Design review of a minibinder against Bacillus subtilis YpzJ

The starting design is a 93-residue minibinder that lays a helix and a strand against YpzJ, an uncharacterized protein from Bacillus subtilis.

Target sequence: MNNKGCIKCGSTEAGQKEIATTGTGLSKLFDVQHNRFLVVYCKNCGYSEFYNKESSTAGNILDLFFGG

Starting design: DHPIPPKLLAPLLKAIAEMIIKEHPNLKDEIIRVFRIIYDDFRGAVVSRASLWLKKDGNAEFILVGIRDGETLIFVIEIIDGRITHRFSRRPN

Predicted starting complex, target first:
């Protein structure tokens, strides 16, 4: 069944942003390439999900976030 | 589906912990301690879901779901009224 909104509040207003996978300081996980995560979030209630950017597409991500 | 591979677990957890610490700086040491527990519990797992809910009332919920060796791993963090709790469970697939 297609859920056409945020699983927490039902809103269809979602945003996307990227966060870096490389930290600051002495992290052994420093990445010189594209270790980035896509964050999809509900603009109404603040619920977010994290996806691997390298394996994700914009159209596919909204289906997953809205209960796909 | 879009799973997160085991090699990206540590950077994922670091990024999420920093987001939670930004919203709850008074819990910094406890958040770091809990996220080290997650890293140990999820070592080698493929992450199938990672969700964070930073609520307007100041409460928060973080859920991590992973798959390892025929088991589903579930780690939940809750911050309610400035107090952090966590739980870990696993079950056969």
């Amino acid at each position: 069944m297609n859920n056409k909104g945020c699983i927490k509040c039902g809103s269809t207003e979602a945003g996307q942003k990227e966060i870096a996978t490389t930290g600051t300081g002495l992290s052994k996980l420093f990445d010189v390439q594209h270790n980035r995560f896509l964050v999809v979030y509900c603009k109404n209630c603040g619920y977010s999900e994290f996806y691997n950017k390298e394996s994700s597409t914009a159209g596919n991500i909204l289906d997953l976030f809205f209960g796909g | 589906d879009h799973p997160i591979p085991p090699k990206l677990l540590a950077p994922l957890l670091k990024a999420i912990a920093e987001m939670i610490i930004k919203e709850h700086p008074n819990l910094k040491d406890e958040i770091i301690r809990v996220f080290r527990i997650i890293y140990d519990d999820f070592r080698g797992a493929v992450v199938s879901r990672a969700s964070l809910w930073l609520k307007k009332d100041g409460n928060a919920e973080f859920i991590l779901v992973g798959i390892r060796d025929g088991e589903t791993l579930i780690f939940v963090i809750e911050i309610i009224d400035g107090r952090i709790t966590h739980r870990f469970s696993r079950r056969p697939n």

All structures here are modeled, and the effects on binding are computed estimates that no experiment has tested.

The binder's first strand pairs with a target strand, through backbone hydrogen bonds from binder A50 and L52 to target F50 and S48. Its first helix covers target F37 and F50 with L8, P11, L12, I16 and M19. Binder W53 lies against target K8, C45, G46 and Y47, while binder E61 forms a salt bridge with that same lysine. Each design below is made by replacing binder residues in the current lead, initially the starting design.

1. A10P replaces a helix alanine that only grazes target L29. By the model's reckoning, the variant is about as good a binder as the current lead, and it is not kept. The proline has no steady target contact, while binder H2 gains hydrogen bonds to target T57. Proline is probably tolerated because it falls early in the helix, where its missing backbone NH matters less.

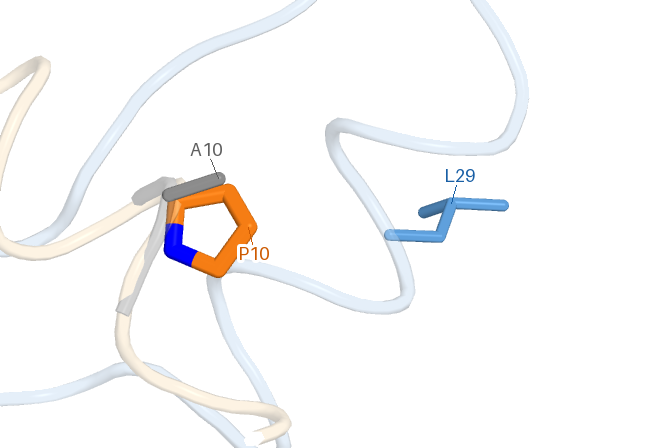
Close-up of A10P with target L29, showing the old side chain in gray, the new one in orange and the target in blue. The close-ups each come from a single predicted structure, whose polar contacts are dashed; some don't hold up in repeat predictions, and the text doesn't count them.

2. L8Y, K14L and R49V change a leucine resting on target F37, a lysine against target G23 and an arginine hydrogen-bonded to target Y47. Compared with the current lead, they produce looser predicted binding and are dropped. Binder Y8 adds target N35 and E54, and L14 reaches target T21, L26, L29 and V32. However, V49 loses the hydrogen bond, and the salt bridge from binder E61 disappears. The polar losses may outweigh the added packing, though no single replacement can be blamed.

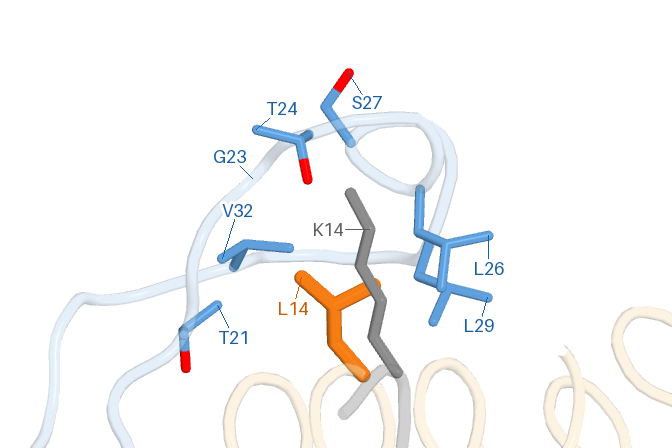
Close-up of K14L with target residues including T21, G23, L26, L29 and V32.

3. A10W, K55Y and K56N alter residues that lightly brush target L29, C45 and N44, respectively. Checked in silico, the combination looks like a large downgrade and is discarded. The model cannot place the binder reliably, so there are no contacts to explain the result. A bulky tryptophan might crowd the target, but either other replacement could be responsible.

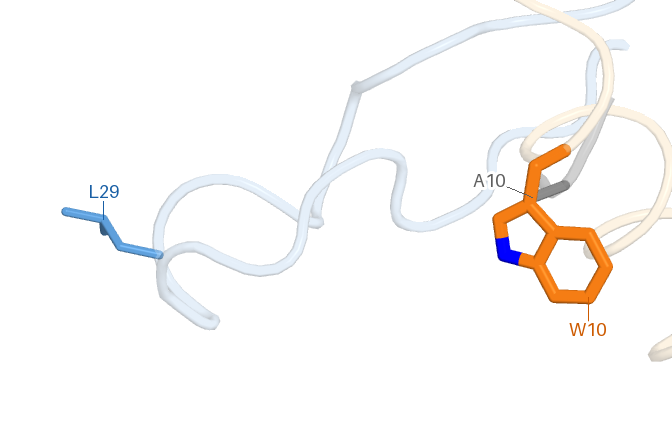
Close-up of A10W with target L29.

4. I16L moves the branch in a helix side chain that touches target F50. With it, the modeled binder appears to bind about as tightly, so the current lead stands. Leucine still meets F50, while binder A50 and L52 stop packing against that ring and binder L13 gains target F30. Contacts seem to be redistributed without net benefit.

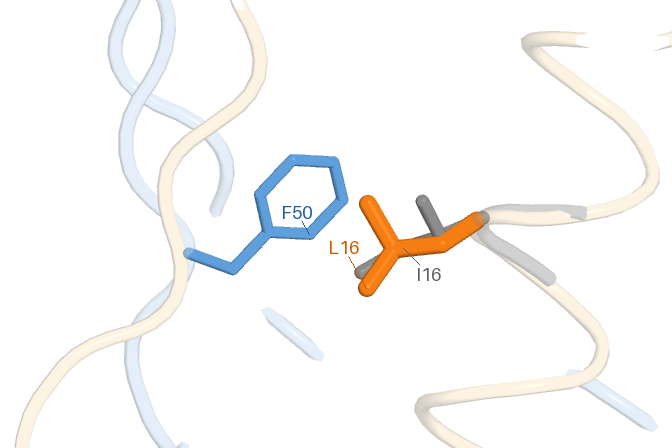
Close-up of I16L with target F50.

5. L12I changes the helix leucine that contacts both target F37 and F50. In this model, it appears to leave the binder no better or worse at binding, and it is not adopted. Isoleucine keeps both contacts, suggesting that these rings accept either shape of a medium-sized hydrophobic side chain.

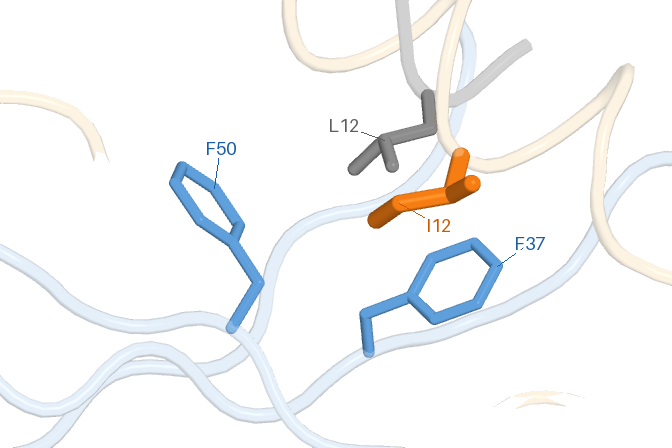
Close-up of L12I with target F37 and F50.

6. L52Q replaces a strand leucine whose backbone pairs with target S48 and whose side chain leans on target F50. Once it is made, the predicted interaction is undermined, so leucine stays. Glutamine retains both contacts, but binder L12 loses target F50, binder W53 no longer packs against target C45, and the binder's E61 salt bridge goes. A polar amide probably suits this aromatic patch poorly and unsettles its neighbors.

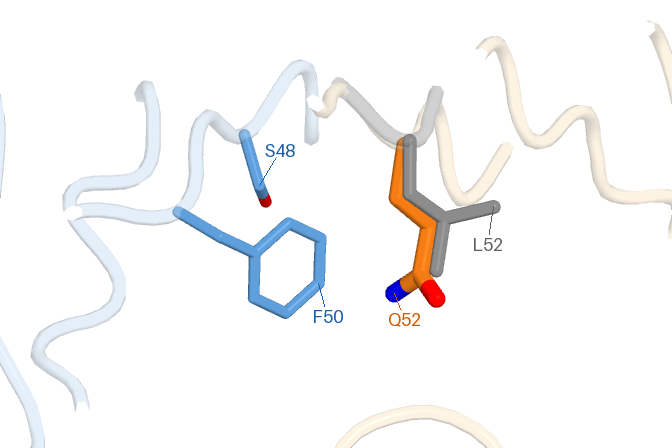
Close-up of L52Q with target S48 and F50.

7. S51T adds a methyl group to a strand serine beside target Y47. The model rates the variant about as good a binder as the current lead, which is unchanged. Threonine touches target E49 as well as Y47. It generally suits strands, but the extra contact evidently adds little here.

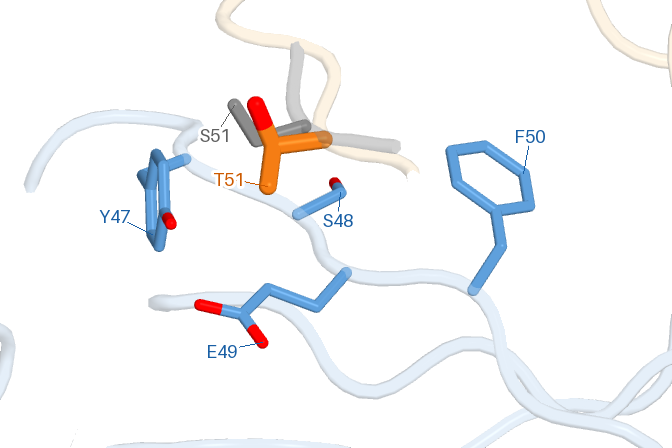
Close-up of S51T with target Y47, S48, E49 and F50.

8. H2P removes a loop histidine that hydrogen-bonds to the backbone of target S55 and touches target L64. Compared with the current lead, it produces roughly equivalent computed binding and is not retained. Proline rests against S55 without the hydrogen bond, and binder D1 takes over the contact with target L64. The binder's N-terminus seems able to rearrange at little cost.

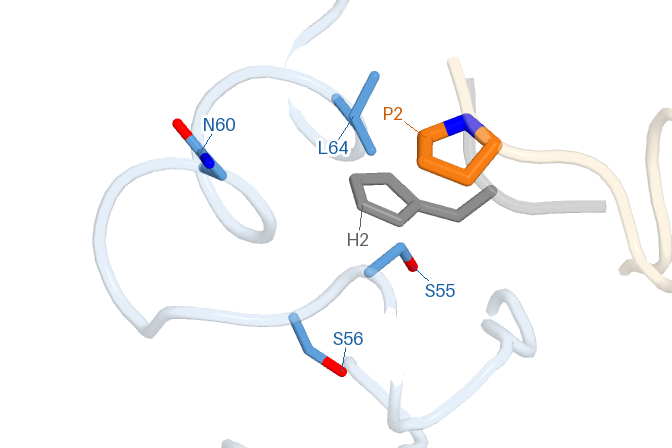
Close-up of H2P with target S55, S56, N60 and L64.

9. W53L shrinks the strand tryptophan that spans target K8, C45, G46 and Y47 and hydrogen-bonds to the C45 backbone. In silico, this looks like a slight downgrade, and tryptophan stays. Leucine reaches only target G46 and Y47. The small penalty plausibly comes from losing the broad ring system that extends to target K8 and C45.

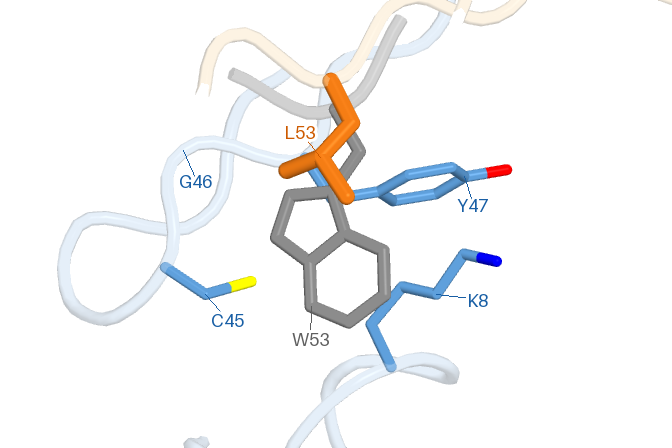
Close-up of W53L with target K8, C45, G46 and Y47.

10. I67V trims a residue in the second strand that has no lasting contact with the target. With it, the binder is predicted to bind about as tightly, and the current lead remains. Valine also stays clear of the target, which fits the neutral result. Elsewhere, binder H2 trades its hydrogen bond to target S55 for one to T57.

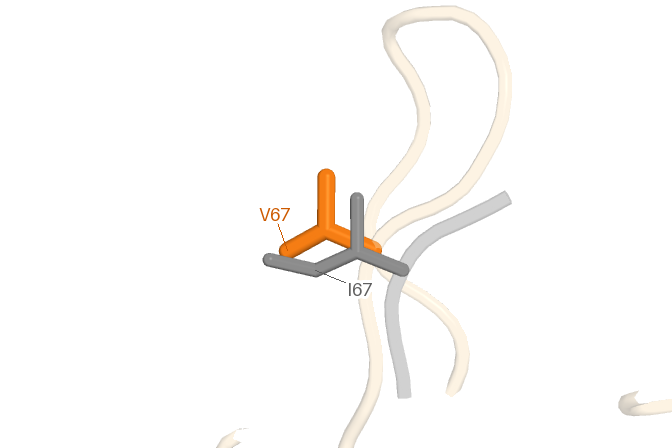
Close-up of I67V, with no target residue near enough to draw.

11. D1S, A15I and V76T change a terminal aspartate that skims target L64, a helix alanine that just reaches target I19, and a third-strand valine with no steady target contact. In this model, they appear to leave the binder better at binding, and the design becomes the current lead. Binder I15 now nestles against target I19, A20, T21 and F37, whereas S1 and T76 hold no stable contact. Binder E18 also gains a hydrogen bond to the backbone of target L26. Isoleucine plausibly fills hydrophobic space that alanine leaves open, but its contribution is not isolated.

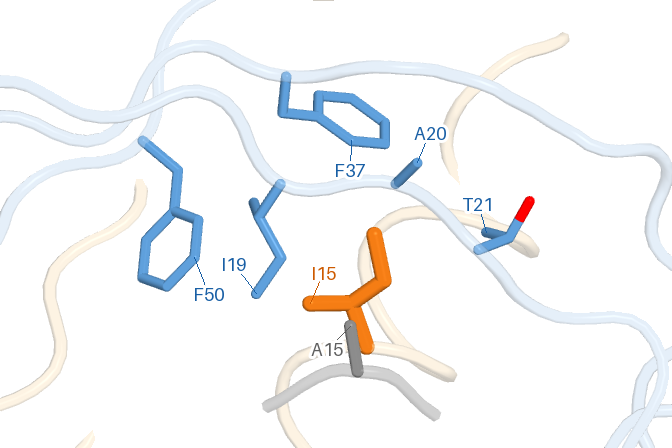
Close-up of A15I with target I19, A20, T21, F37 and F50.

12. L12S puts a small polar residue in place of the leucine against target F37 and F50. Once it is made, the modeled interaction is severely undermined, and the design is rejected. No reliable bound arrangement emerges. Since isoleucine is tolerated here, the likely requirement is enough nonpolar bulk to cover the two rings, which serine lacks.

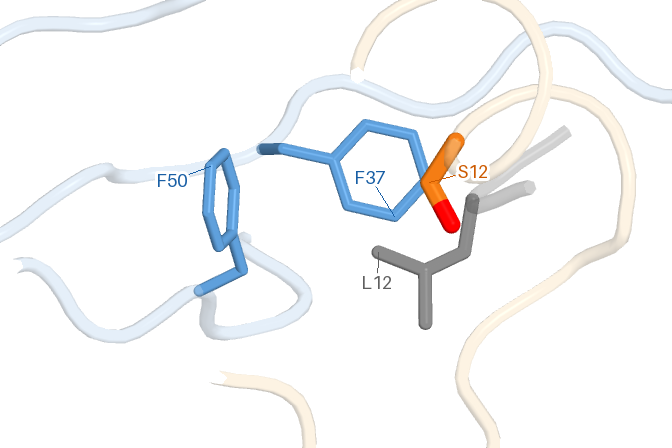
Close-up of L12S with target F37 and F50.

13. P3Y replaces a loop proline in glancing contact with target N52 and S55. By the model's reckoning, the variant is a stronger binder than the current lead and takes its place. Tyrosine itself only brushes N52, while neighboring binder H2 gains target Y51 and leaves target S56. The tyrosine's own contacts do not explain the gain; removing proline may let the loop settle differently.

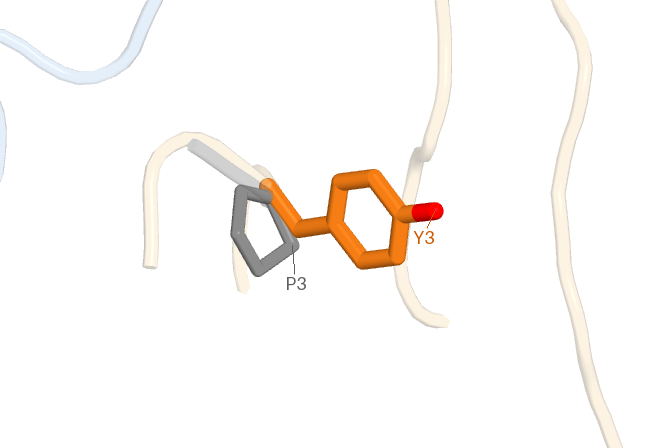
Close-up of P3Y, with no target residue near enough to draw.

14. Y3P, I63T and S89E restore proline where tyrosine skims target N52 and change two strand residues that lack steady target contacts. Against the current lead, they produce looser predicted binding and are dropped. Binder T63 and E89 remain off the interface, binder H2 and I4 lose target Y51, and binder R49 loses its hydrogen bond to target Y47. This fits a reversal of the P3Y gain, although the other replacements may contribute.

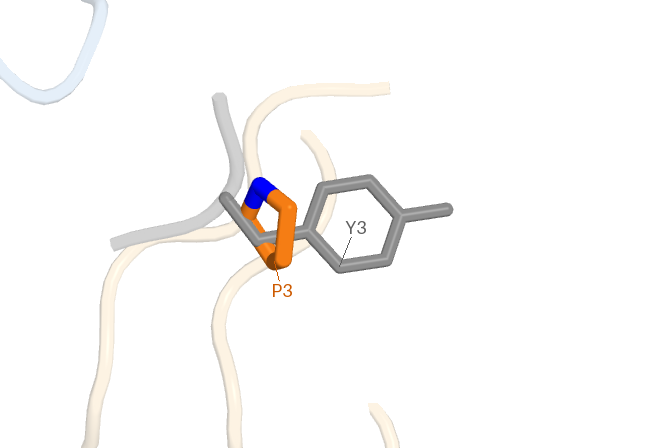
Close-up of Y3P, with no target residue in drawing range.

15. S1D restores aspartate at the binder's first position, whose backbone hydrogen-bonds to target S55 in the current lead. Checked in silico, it looks like a wash, so serine stays. Aspartate keeps the bond, as is reasonable for a backbone contact. This suggests that D1S contributes little to the gain in design 11.

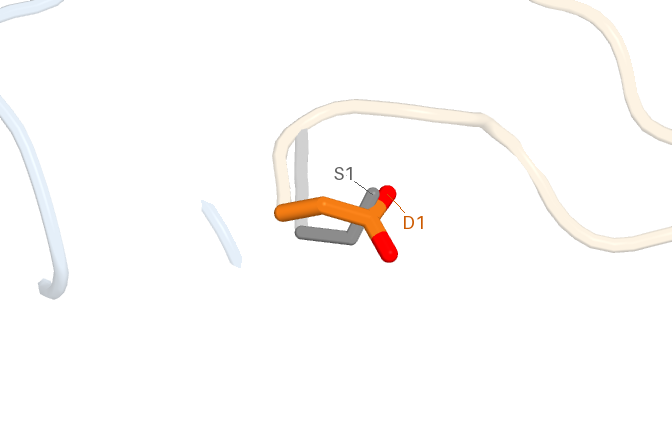
Close-up of S1D, with no target residue close enough to show.

16. K14V replaces a helix lysine that makes only fleeting contact with target T22, L26, S27 and F30. With it, the modeled binder appears to bind more tightly, and this design becomes the current lead. Valine fits against target L26, S27, F30 and V32, and binder R36 also meets target F30. A compact nonpolar side chain probably suits this largely hydrophobic patch better than a flexible, charged one.

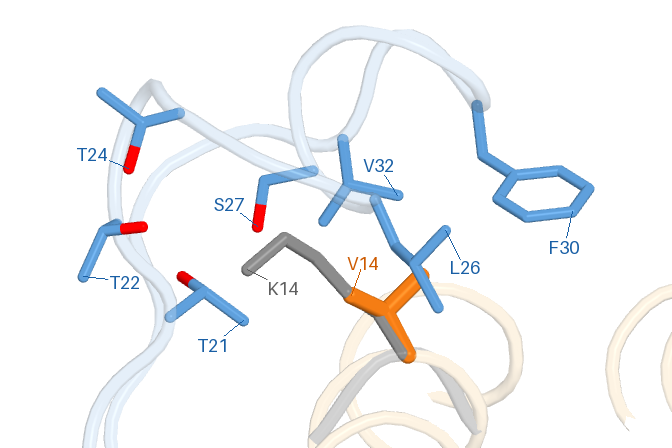
Close-up of K14V with target residues including L26, S27, F30 and V32.

17. V14L lengthens the valine seated against target L26, S27, F30 and V32. In this model, it appears to leave the binder worse at binding, so valine stays. Leucine keeps only target S27 and F30. Binder P11 loses target V32, and binder E18 loses its hydrogen bond to target L26, although new contacts form with target H34. Shape seems to matter as well as hydrophobicity, with the longer side chain perhaps shifting the helix against the target.

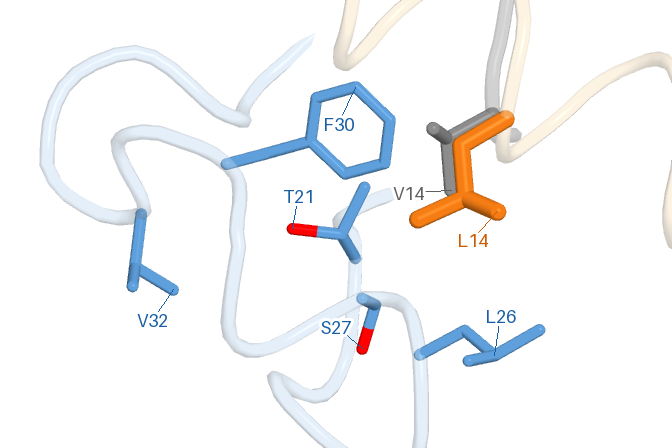
Close-up of V14L with target T21, L26, S27, F30 and V32.

18. W53Y exchanges the tryptophan that lies against target K8, C45 and Y47 and hydrogen-bonds to the C45 backbone. Once it is made, the predicted interaction is preserved about as in the current lead, which keeps tryptophan. Tyrosine touches the same residues without the hydrogen bond. Taken with W53L, this suggests that aromatic coverage matters more than that bond.

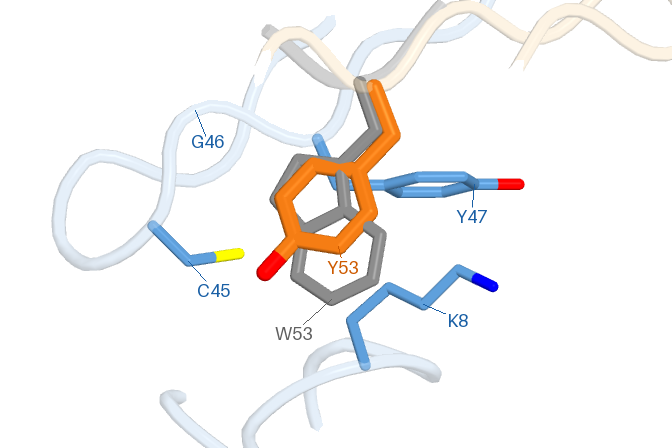
Close-up of W53Y with target K8, C45, G46 and Y47.

The best design overall is design 16, which carries D1S, P3Y, K14V, A15I and V76T. It is predicted to bind far better than the starting design, and its interface is modeled with confidence.

Final design: SHYIPPKLLAPLLVIIAEMIIKEHPNLKDEIIRVFRIIYDDFRGAVVSRASLWLKKDGNAEFILVGIRDGETLIFTIEIIDGRITHRFSRRPN

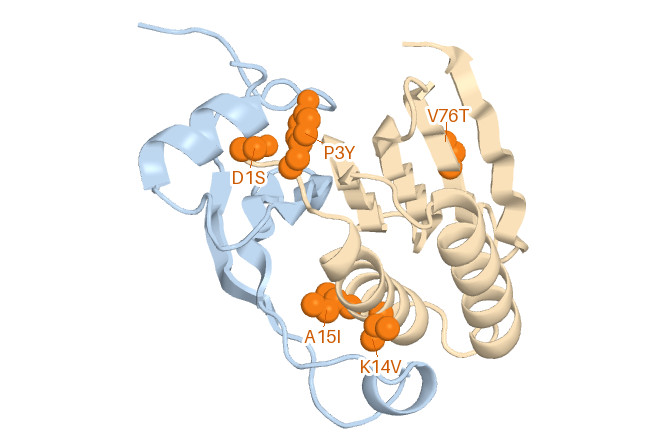
The whole final complex, with the target in pale blue, the binder in pale orange and the side chains that differ from the start as orange spheres.

The predictions favor a binder that pairs a strand with target S48 and F50 and covers the neighboring hydrophobic surface with a helix. On that helix, position 12 needs a nonpolar side chain such as leucine or isoleucine against target F37 and F50, and position 16 accepts either. Valine is the best residue tried at binder position 14, facing target L26, F30 and V32. Isoleucine at binder position 15 fills the space by target I19 and F37, though its benefit is seen only alongside other replacements.

On the binder's strand, the predictions favor leucine over glutamine at 52 and an aromatic ring at 53, facing target K8, C45 and Y47. The polar links from binder R49 to target Y47 and from binder E61 to target K8 seem worth preserving, although neither is tested alone. In the binder's N-terminal loop, tyrosine is preferred to proline at 3, while positions 1 and 2 tolerate the replacements tried. The models argue most strongly against serine at 12 and the combination of A10W, K55Y and K56N. They also disfavor lengthening the valine at 14 to leucine and, more mildly, giving up the ring at 53.